# A nanobody against the C-terminal helix and loop of an acetyltransferase

Near the C-terminus of ribosomal protein S18-alanine N-acetyltransferase from Chloroflexota, a helix displays acidic side chains beside a small hydrophobic patch. Its last turn exposes backbone groups to hydrogen bonding and leads into an acidic loop. A 118-residue nanobody covers this surface. All structures and binding outcomes described here come from computational prediction, not from measurement.

Target sequence: MGDLTLRHMRGADVTSVIEIDRLSFDPSWPASSYYFEVNKSTCSHMVVLEQGEPNGLSASRWWANLRGRQATEIIGYGGLWCIQEEAHISTIAMHPDQRGHGYGELMLVAMLSRAVRLQAQYCVLEVRVSNTVAQALYEKYHFTVRGVKKKYYQNKEDAYDMRLEFNEDVAAYLHEQYDLLCVRLDFTDHYSTTPHPRLG

Starting nanobody: QVQLVESGGGLVQAGGSLRLSCAASGSISSFRAMGWYRQAPGKERELVAAILMRSDKTYYADSVKGRFTISRDNAKNTVYLQMNSLKPEDTAVYYCAANGYSGNRNYWGQGTQVTVSS

The predicted pose of the binder on its target:
Amino acid sequence: MGDLTLRHMRGADVTSVIEIDRLSFDPSWPASSYYFEVNKSTCSHMVVLEQGEPNGLSASRWWANLRGRQATEIIGYGGLWCIQEEAHISTIAMHPDQRGHGYGELMLVAMLSRAVRLQAQYCVLEVRVSNTVAQALYEKYHFTVRGVKKKYYQNKEDAYDMRLEFNEDVAAYLHEQYDLLCVRLDFTDHYSTTPHPRLG
Amino acid sequence: QVQLVESGGGLVQAGGSLRLSCAASGSISSFRAMGWYRQAPGKERELVAAILMRSDKTYYADSVKGRFTISRDNAKNTVYLQMNSLKPEDTAVYYCAANGYSGNRNYWGQGTQVTVSS
Repeated sequence: MGDLTLRHMRGADVTSVIEIDRLSFDPSWPASSYYFEVNKSTCSHMVVLEQGEPNGLSASRWWANLRGRQATEIIGYGGLWCIQEEAHISTIAMHPDQRGHGYGELMLVAMLSRAVRLQAQYCVLEVRVSNTVAQALYEKYHFTVRGVKKKYYQNKEDAYDMRLEFNEDVAAYLHEQYDLLCVRLDFTDHYSTTPHPRLG
Repeated sequence: QVQLVESGGGLVQAGGSLRLSCAASGSISSFRAMGWYRQAPGKERELVAAILMRSDKTYYADSVKGRFTISRDNAKNTVYLQMNSLKPEDTAVYYCAANGYSGNRNYWGQGTQVTVSS
């Protein structure tokens, strides 16, 4: 298993992020939207999950570097908007080859933990009514359905509008789940408590 | 830093039991969590059981629920894995892991072999 790092998204990541977006969504967001979130937005706390070699440089990493490939790979990303008391998870996406390892849960917990530390009082998100796997994950983390947005997606599918209130019990639950993920996934966290490069 | 030393591995018949121990060189109550991983040849390393040091809550992989029990003894700075009703599929190297607060990666033991013969 390669070394895992959570960190703030950078402009240099956008090319890799778009590749995951295109594999996950049709139509995908344009590059300019991601550059705006990283470089211009006053409320966006974008995260990437990065995977590297477990034992440092290897012969295969050396050859990848010679061909102009990165020593690490972006394997997932997430979008968090925080404005005063409201947090909004705008996206969580994993490269298809990296699904099934709990990495989506890791990014969710990291973004929620950051939202709590930024003094958000609640978090909202939208999820397709057909996406029962994502709904189950959000329900595990105490999101509840608060409404339905009719024909919200391009294919006219409805979305559930889900909401999580941050209270002492939820904060304690997040800490417990974060602690479990730390031992379970063995990652470095340069996101959840690390100041944002532009927003602090 | 912290050293973790596993013991208790060995060869056992299917249906048998083993108790693994992981002794830490420092206080285990200061960690975020401790756990047991296993890795069979050709397979990914998987978390088998974990204990959260502040709450004593435990986690078990579905494949071992009801058969394995994680526990600790703070006075001995030791975490245990009681493995009952062992199956050949439990054959693996078992690793102790501990996660501290320094933003950081697990400390790992060297591993102990468990072999379950049919």

Numbering runs sequentially along each chain and follows no antibody scheme. Every mutation is in the binder, and each candidate is compared with the parent sequence, the best design up to that point.

At the outset, the binder's CDR1 residues Arg32 and Ala33 and CDR2 residues Leu52, Lys57 and Tyr59 line the helix. Framework residues Tyr37 and Leu47 meet its end, as do Asn99 and Asn106 of CDR3. Arg105, also in CDR3, forms salt bridges with the target's Asp3 and Asp186.

## The exposed face of the helix

The first candidate changes lysine 57 to arginine in CDR2 and glycine 103 to aspartate in CDR3, and is expected to reduce affinity sharply. In the parent sequence, Lys57 forms a salt bridge with target Glu176, and Gly103 grazes target Thr188. The candidate cannot be placed reliably on the target. Arginine keeps the charge but alters its geometry, while aspartate brings negative charge toward an acidic loop, so either could be responsible.

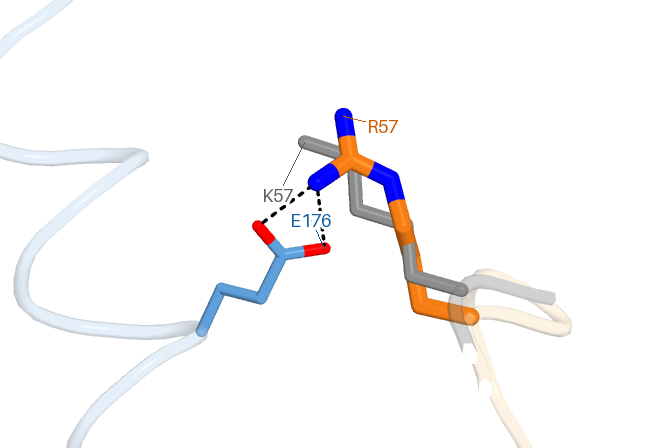
Lysine 57 to arginine beside target Glu176, with the old side chain in gray, the new one in orange and the target in blue. Each close-up shows one of several predicted models, with close polar atoms joined by dashes; some don't hold up in repeat predictions, and the text doesn't count them.

Changing arginine 32 to lysine together with asparagine 99 to leucine is expected to hurt badly. Arg32 pairs with target Asp179 and rests against Cys182, while Asn99 hydrogen-bonds to the backbone of that cysteine and touches target Val183. No dependable complex emerges for the pair. Leucine's side chain cannot make the hydrogen bond, and lysine lacks arginine's broad guanidinium group, but their effects are not separated.

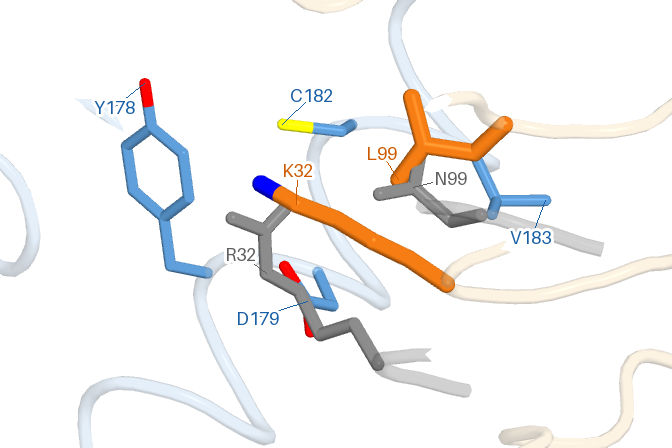
Asparagine 99 to leucine and arginine 32 to lysine, with target Tyr178, Asp179, Cys182 and Val183.

A single CDR2 mutation, leucine 52 to valine, is expected to reduce affinity greatly. Leu52 lies across target Glu176, Asp179 and Leu180, whereas with valine the binding arrangement becomes uncertain. Valine is also hydrophobic, but it is shorter and branches nearer the backbone, so it probably cannot span the same surface.

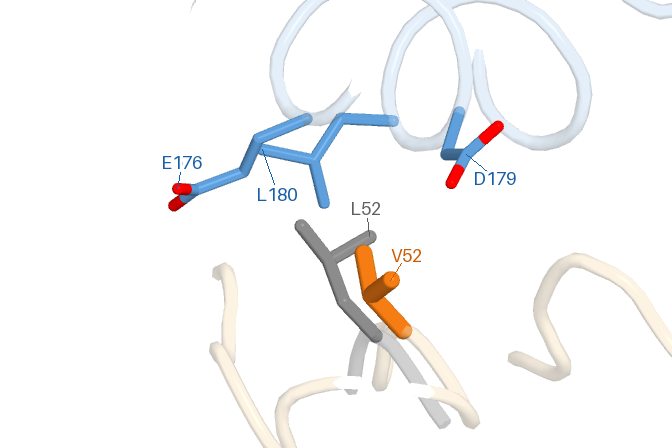
Leucine 52 to valine, with target Glu176, Asp179 and Leu180.

With serine 55 to aspartate, also in CDR2, affinity is expected to stay about the same. Ser55 only brushes target Glu176, and aspartate puts a like charge near it. Solvent may screen the repulsion at this edge of the interface. The parent sequence is retained.

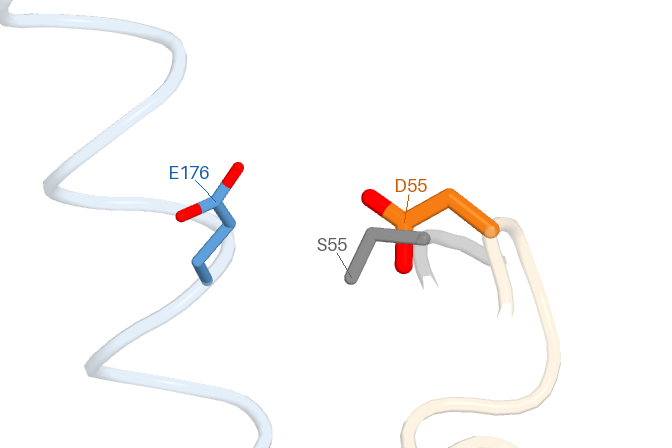
Serine 55 to aspartate beside target Glu176.

Mutating asparagine 99 to aspartate is expected to hurt severely. The parent's amide hydrogen-bonds to the backbone of target Cys182, and the candidate has no trustworthy placement. Aspartate is nearly the same size but cannot donate a hydrogen bond. Its charge is also likely to be unwelcome among the carbonyl oxygens at the end of a helix.

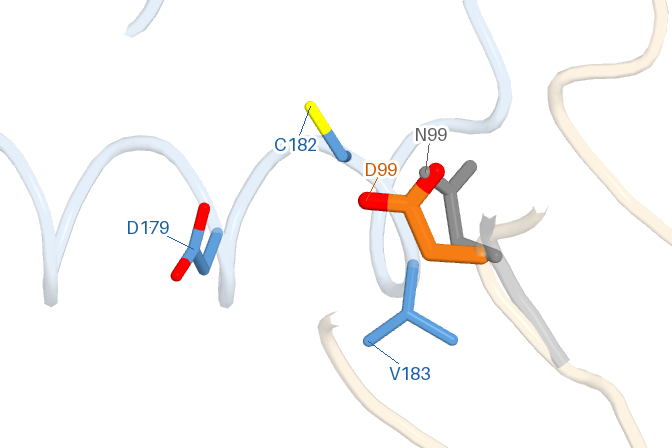
Asparagine 99 to aspartate, overlaid on the parent's pose, with target Asp179, Cys182 and Val183.

The next candidate, tyrosine 59 to valine, is expected to reduce affinity by a wide margin. The Tyr59 ring lies against target Leu180, and without it the nanobody finds no well-defined position. A small branched side chain probably falls short of the leucine that the ring covers.

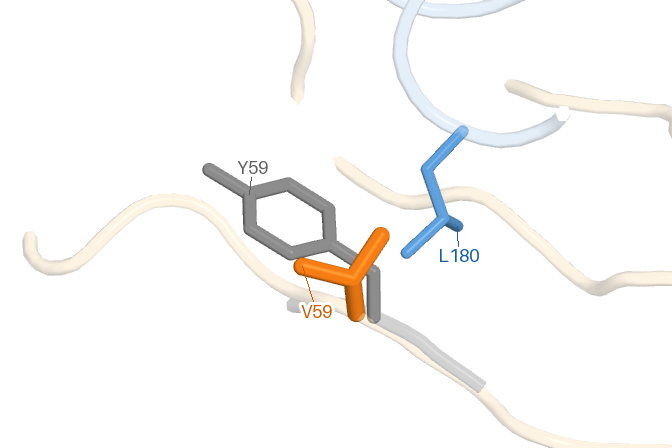
Tyrosine 59 to valine beside target Leu180.

Together, alanine 33 to valine and serine 55 to lysine are expected to hurt greatly. Ala33 sits directly against target Val183, while Ser55 has only marginal contact with target Glu176. The new contacts cannot be established. Crowding at position 33 is plausible, although a contribution from the lysine cannot be excluded.

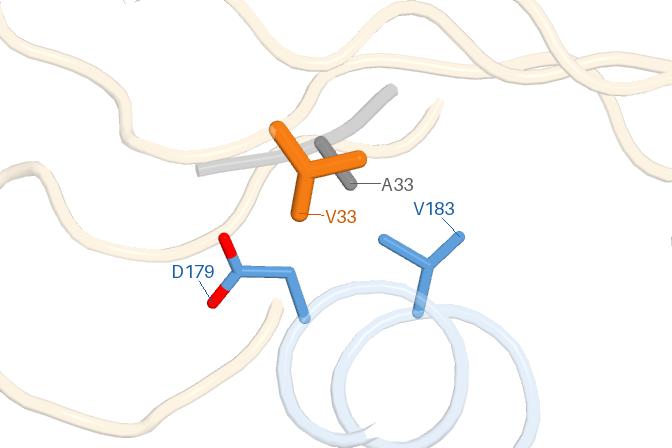
Alanine 33 to valine, with target Asp179 and Val183.

## The last turn of the helix and its surroundings

In CDR3, asparagine 104 to glycine is expected to enhance affinity. Both residues only skim target Phe187, so the local contacts do not explain the gain. Elsewhere, binder Arg32 picks up a contact with target Tyr178, perhaps because a more flexible CDR3 lets the nanobody settle differently. This candidate becomes the parent sequence.

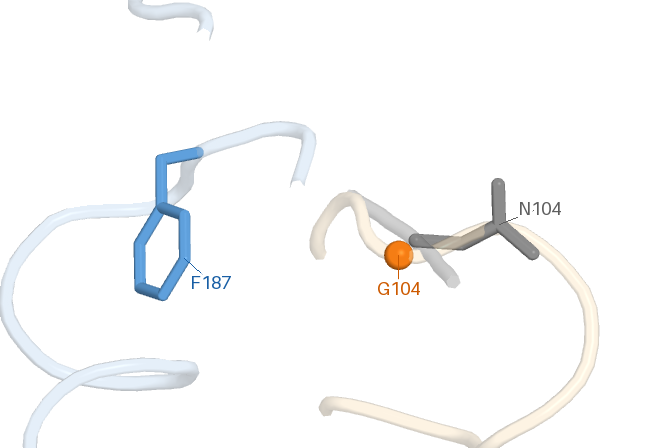
Asparagine 104 to glycine beside target Phe187.

Combining serine 55 to isoleucine with asparagine 99 to phenylalanine is expected to reduce affinity. Ile55 makes fuller contact with target Glu176, and Phe99 lies against target Cys182, Val183 and Asp186, but the hydrogen bond to Cys182 disappears and the nanobody shifts. Its Leu47 and Ala50 now reach target Val183, and its Arg54 reaches target His175. In exchange, Ala33 leaves Val183, and Tyr37 loses both its packing and its hydrogen bond with target Arg184. The added contacts apparently do not repay those lost.

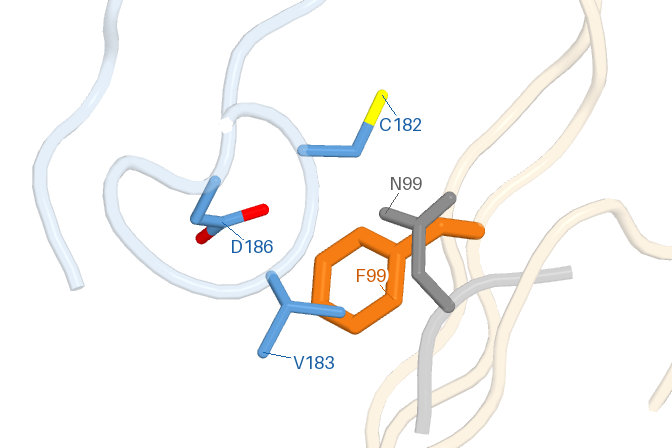
Asparagine 99 to phenylalanine, with target Cys182, Val183 and Asp186.

On its own, asparagine 99 to tryptophan is expected to hurt severely. The compact amide bonded to target Cys182 gives way to a large indole, and no reliable bound structure results. Tryptophan can donate a hydrogen bond, but probably not from the same place or within the same space.

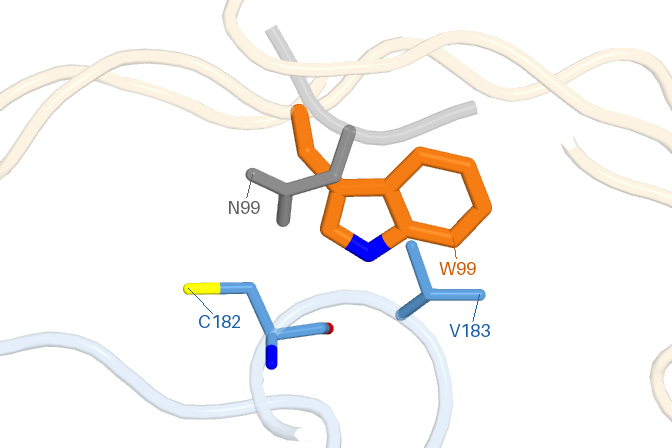
Asparagine 99 to tryptophan, with target Cys182 and Val183.

When alanine 33 to methionine accompanies asparagine 99 to tryptophan, the pair is expected to reduce affinity steeply. Both parent residues touch target Val183, so both enlargements may crowd it, though the candidate's contacts remain unresolved. Because tryptophan alone is already so costly, this says little about methionine.

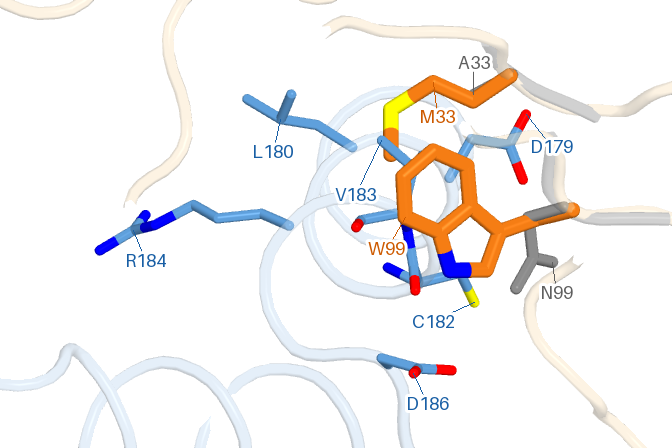
Asparagine 99 to tryptophan and alanine 33 to methionine, overlaid on the parent's pose, with target residues including Leu180, Cys182 and Val183.

A candidate carrying alanine 33 to arginine and glycine 104 to methionine is expected to hurt greatly. The parent fits a methyl group against target Val183 and makes glancing contact with target Phe187, while the candidate has no clear docking position. A long, charged arginine seems poorly suited to the valine patch, but methionine may also alter CDR3.

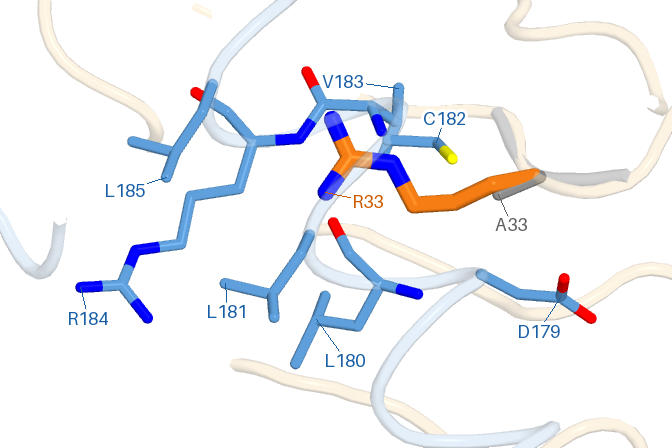
Alanine 33 to arginine, overlaid on the parent's pose, with target Asp179 through Leu185.

## The helix flank and the acidic loop

Two CDR2 mutations, serine 55 to alanine and tyrosine 59 to tryptophan, are together expected to help. Ala55 rests against target Glu176, which serine hardly reaches, and Trp59 keeps the contact with target Leu180. Farther away, binder Gly103 gains a backbone-to-backbone hydrogen bond with target Asp189. The broader ring may cover the leucine better, but the benefit belongs to the pair, and both enter the parent sequence.

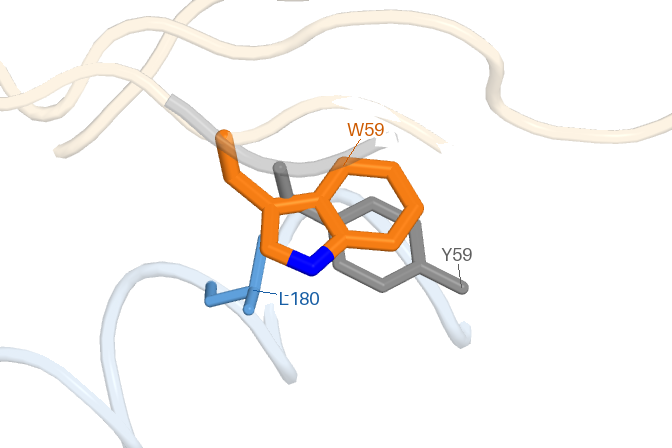
Tyrosine 59 to tryptophan beside target Leu180.

Pairing asparagine 99 to phenylalanine with glycine 103 to leucine is expected to reduce affinity drastically. The parent residues hydrogen-bond to the target backbone at Cys182 and Asp189, respectively, and the candidate's orientation is left in doubt. Phenylalanine cannot supply the first bond, and leucine may disfavor the loop shape that permits the second.

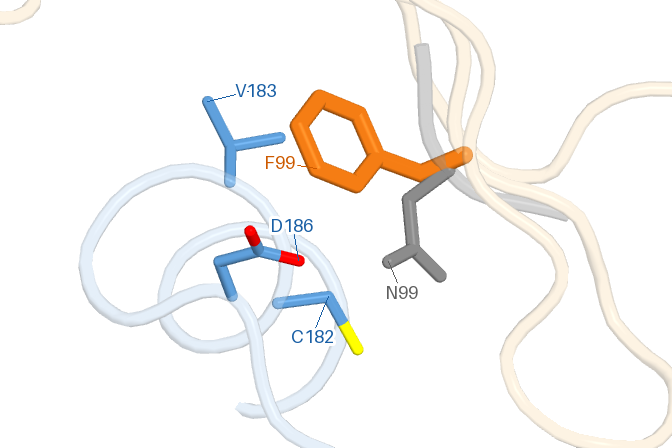
Asparagine 99 to phenylalanine, with target Cys182, Val183 and Asp186.

Within CDR3, glycine 100 to proline and glycine 104 to threonine are jointly expected to enhance affinity. Position 100 has no persistent target contact before or after. Thr104, in place of a glycine that scarcely meets the target, touches Cys182 and hydrogen-bonds to the target backbone at Phe187 and Asp189. The binder gives up the Gly103 bond to Asp189, along with the packing of Arg32 against target Tyr178 and of Arg105 against target Asp3. Proline may stiffen the loop while threonine anchors it, though neither is tested alone. Both are carried forward.

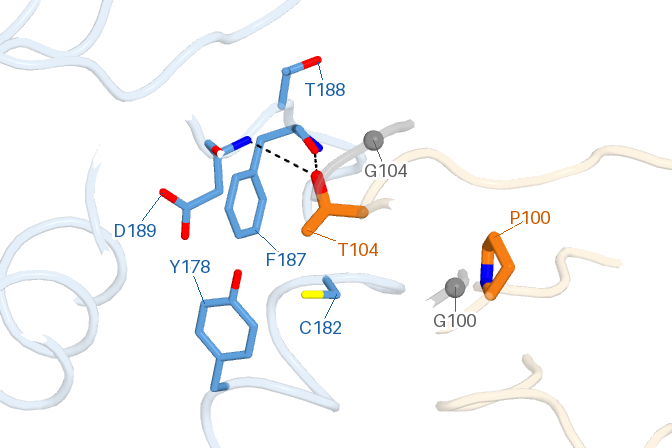
Glycine 104 to threonine and glycine 100 to proline, with target Tyr178, Cys182, Phe187, Thr188 and Asp189.

Back in CDR2, leucine 52 to arginine is expected to hurt badly. Leu52 contacts target Glu176, Asp179 and Leu180, and although the acidic residues might seem to invite a positive charge, arginine yields no credible complex. Taken with the valine result, this suggests that the site rewards a nonpolar side chain of leucine's length and shape.

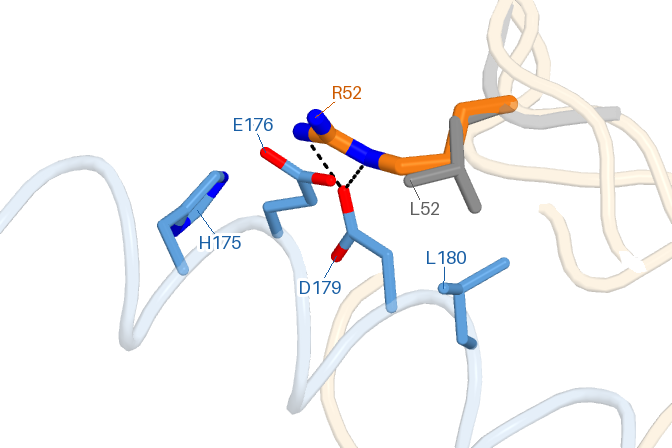
Leucine 52 to arginine, with target His175, Glu176, Asp179 and Leu180.

## The interface as a whole

The best design combines serine 55 to alanine, tyrosine 59 to tryptophan, glycine 100 to proline and asparagine 104 to threonine, the last reached by way of glycine. These mutations are expected to enhance affinity greatly over the starting nanobody, although the predicted interface carries only moderate confidence.

Final nanobody: QVQLVESGGGLVQAGGSLRLSCAASGSISSFRAMGWYRQAPGKERELVAAILMRADKTWYADSVKGRFTISRDNAKNTVYLQMNSLKPEDTAVYYCAANPYSGTRNYWGQGTQVTVSS

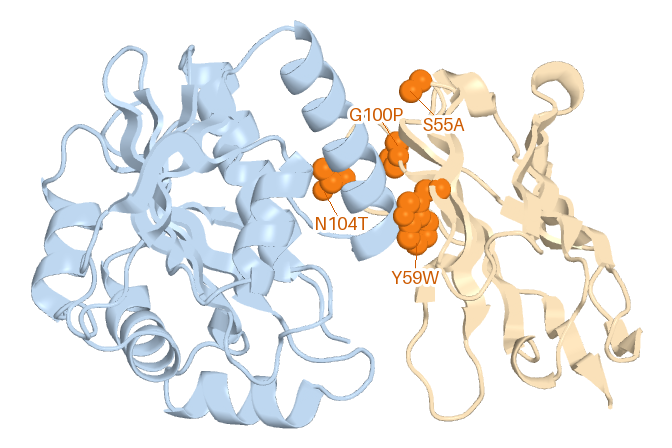
The final complex, with the target in pale blue, the binder in pale orange and the side chains that differ from the start as orange spheres.

Along the helix, the predictions favor close nonpolar contact flanked by salt bridges. The binder offers leucine at 52 and an aromatic ring at 59 to target Leu180, and a small alanine at 33 to target Val183. Its Arg32 and Lys57 pair with target Asp179 and Glu176.

Where the helix gives way to the loop, the predictions favor hydrogen bonds to the target backbone, from the compact, neutral Asn99 and from Thr104 in a CDR3 that also carries Pro100. The binder's Tyr37, Arg105, Asn106 and Trp108 complete this polar network, though no candidate tests them.

The changes to avoid, on these predictions, are shortening positions 52 or 59 to valine, placing arginine at 52, and giving position 99 an acidic or hydrophobic side chain. Larger residues at 33 and 103 also fare poorly, but are seen only alongside other mutations. The modelled room for variation lies mainly at the rim, at positions 55 and 104, around a core whose shape and hydrogen bonds are best preserved.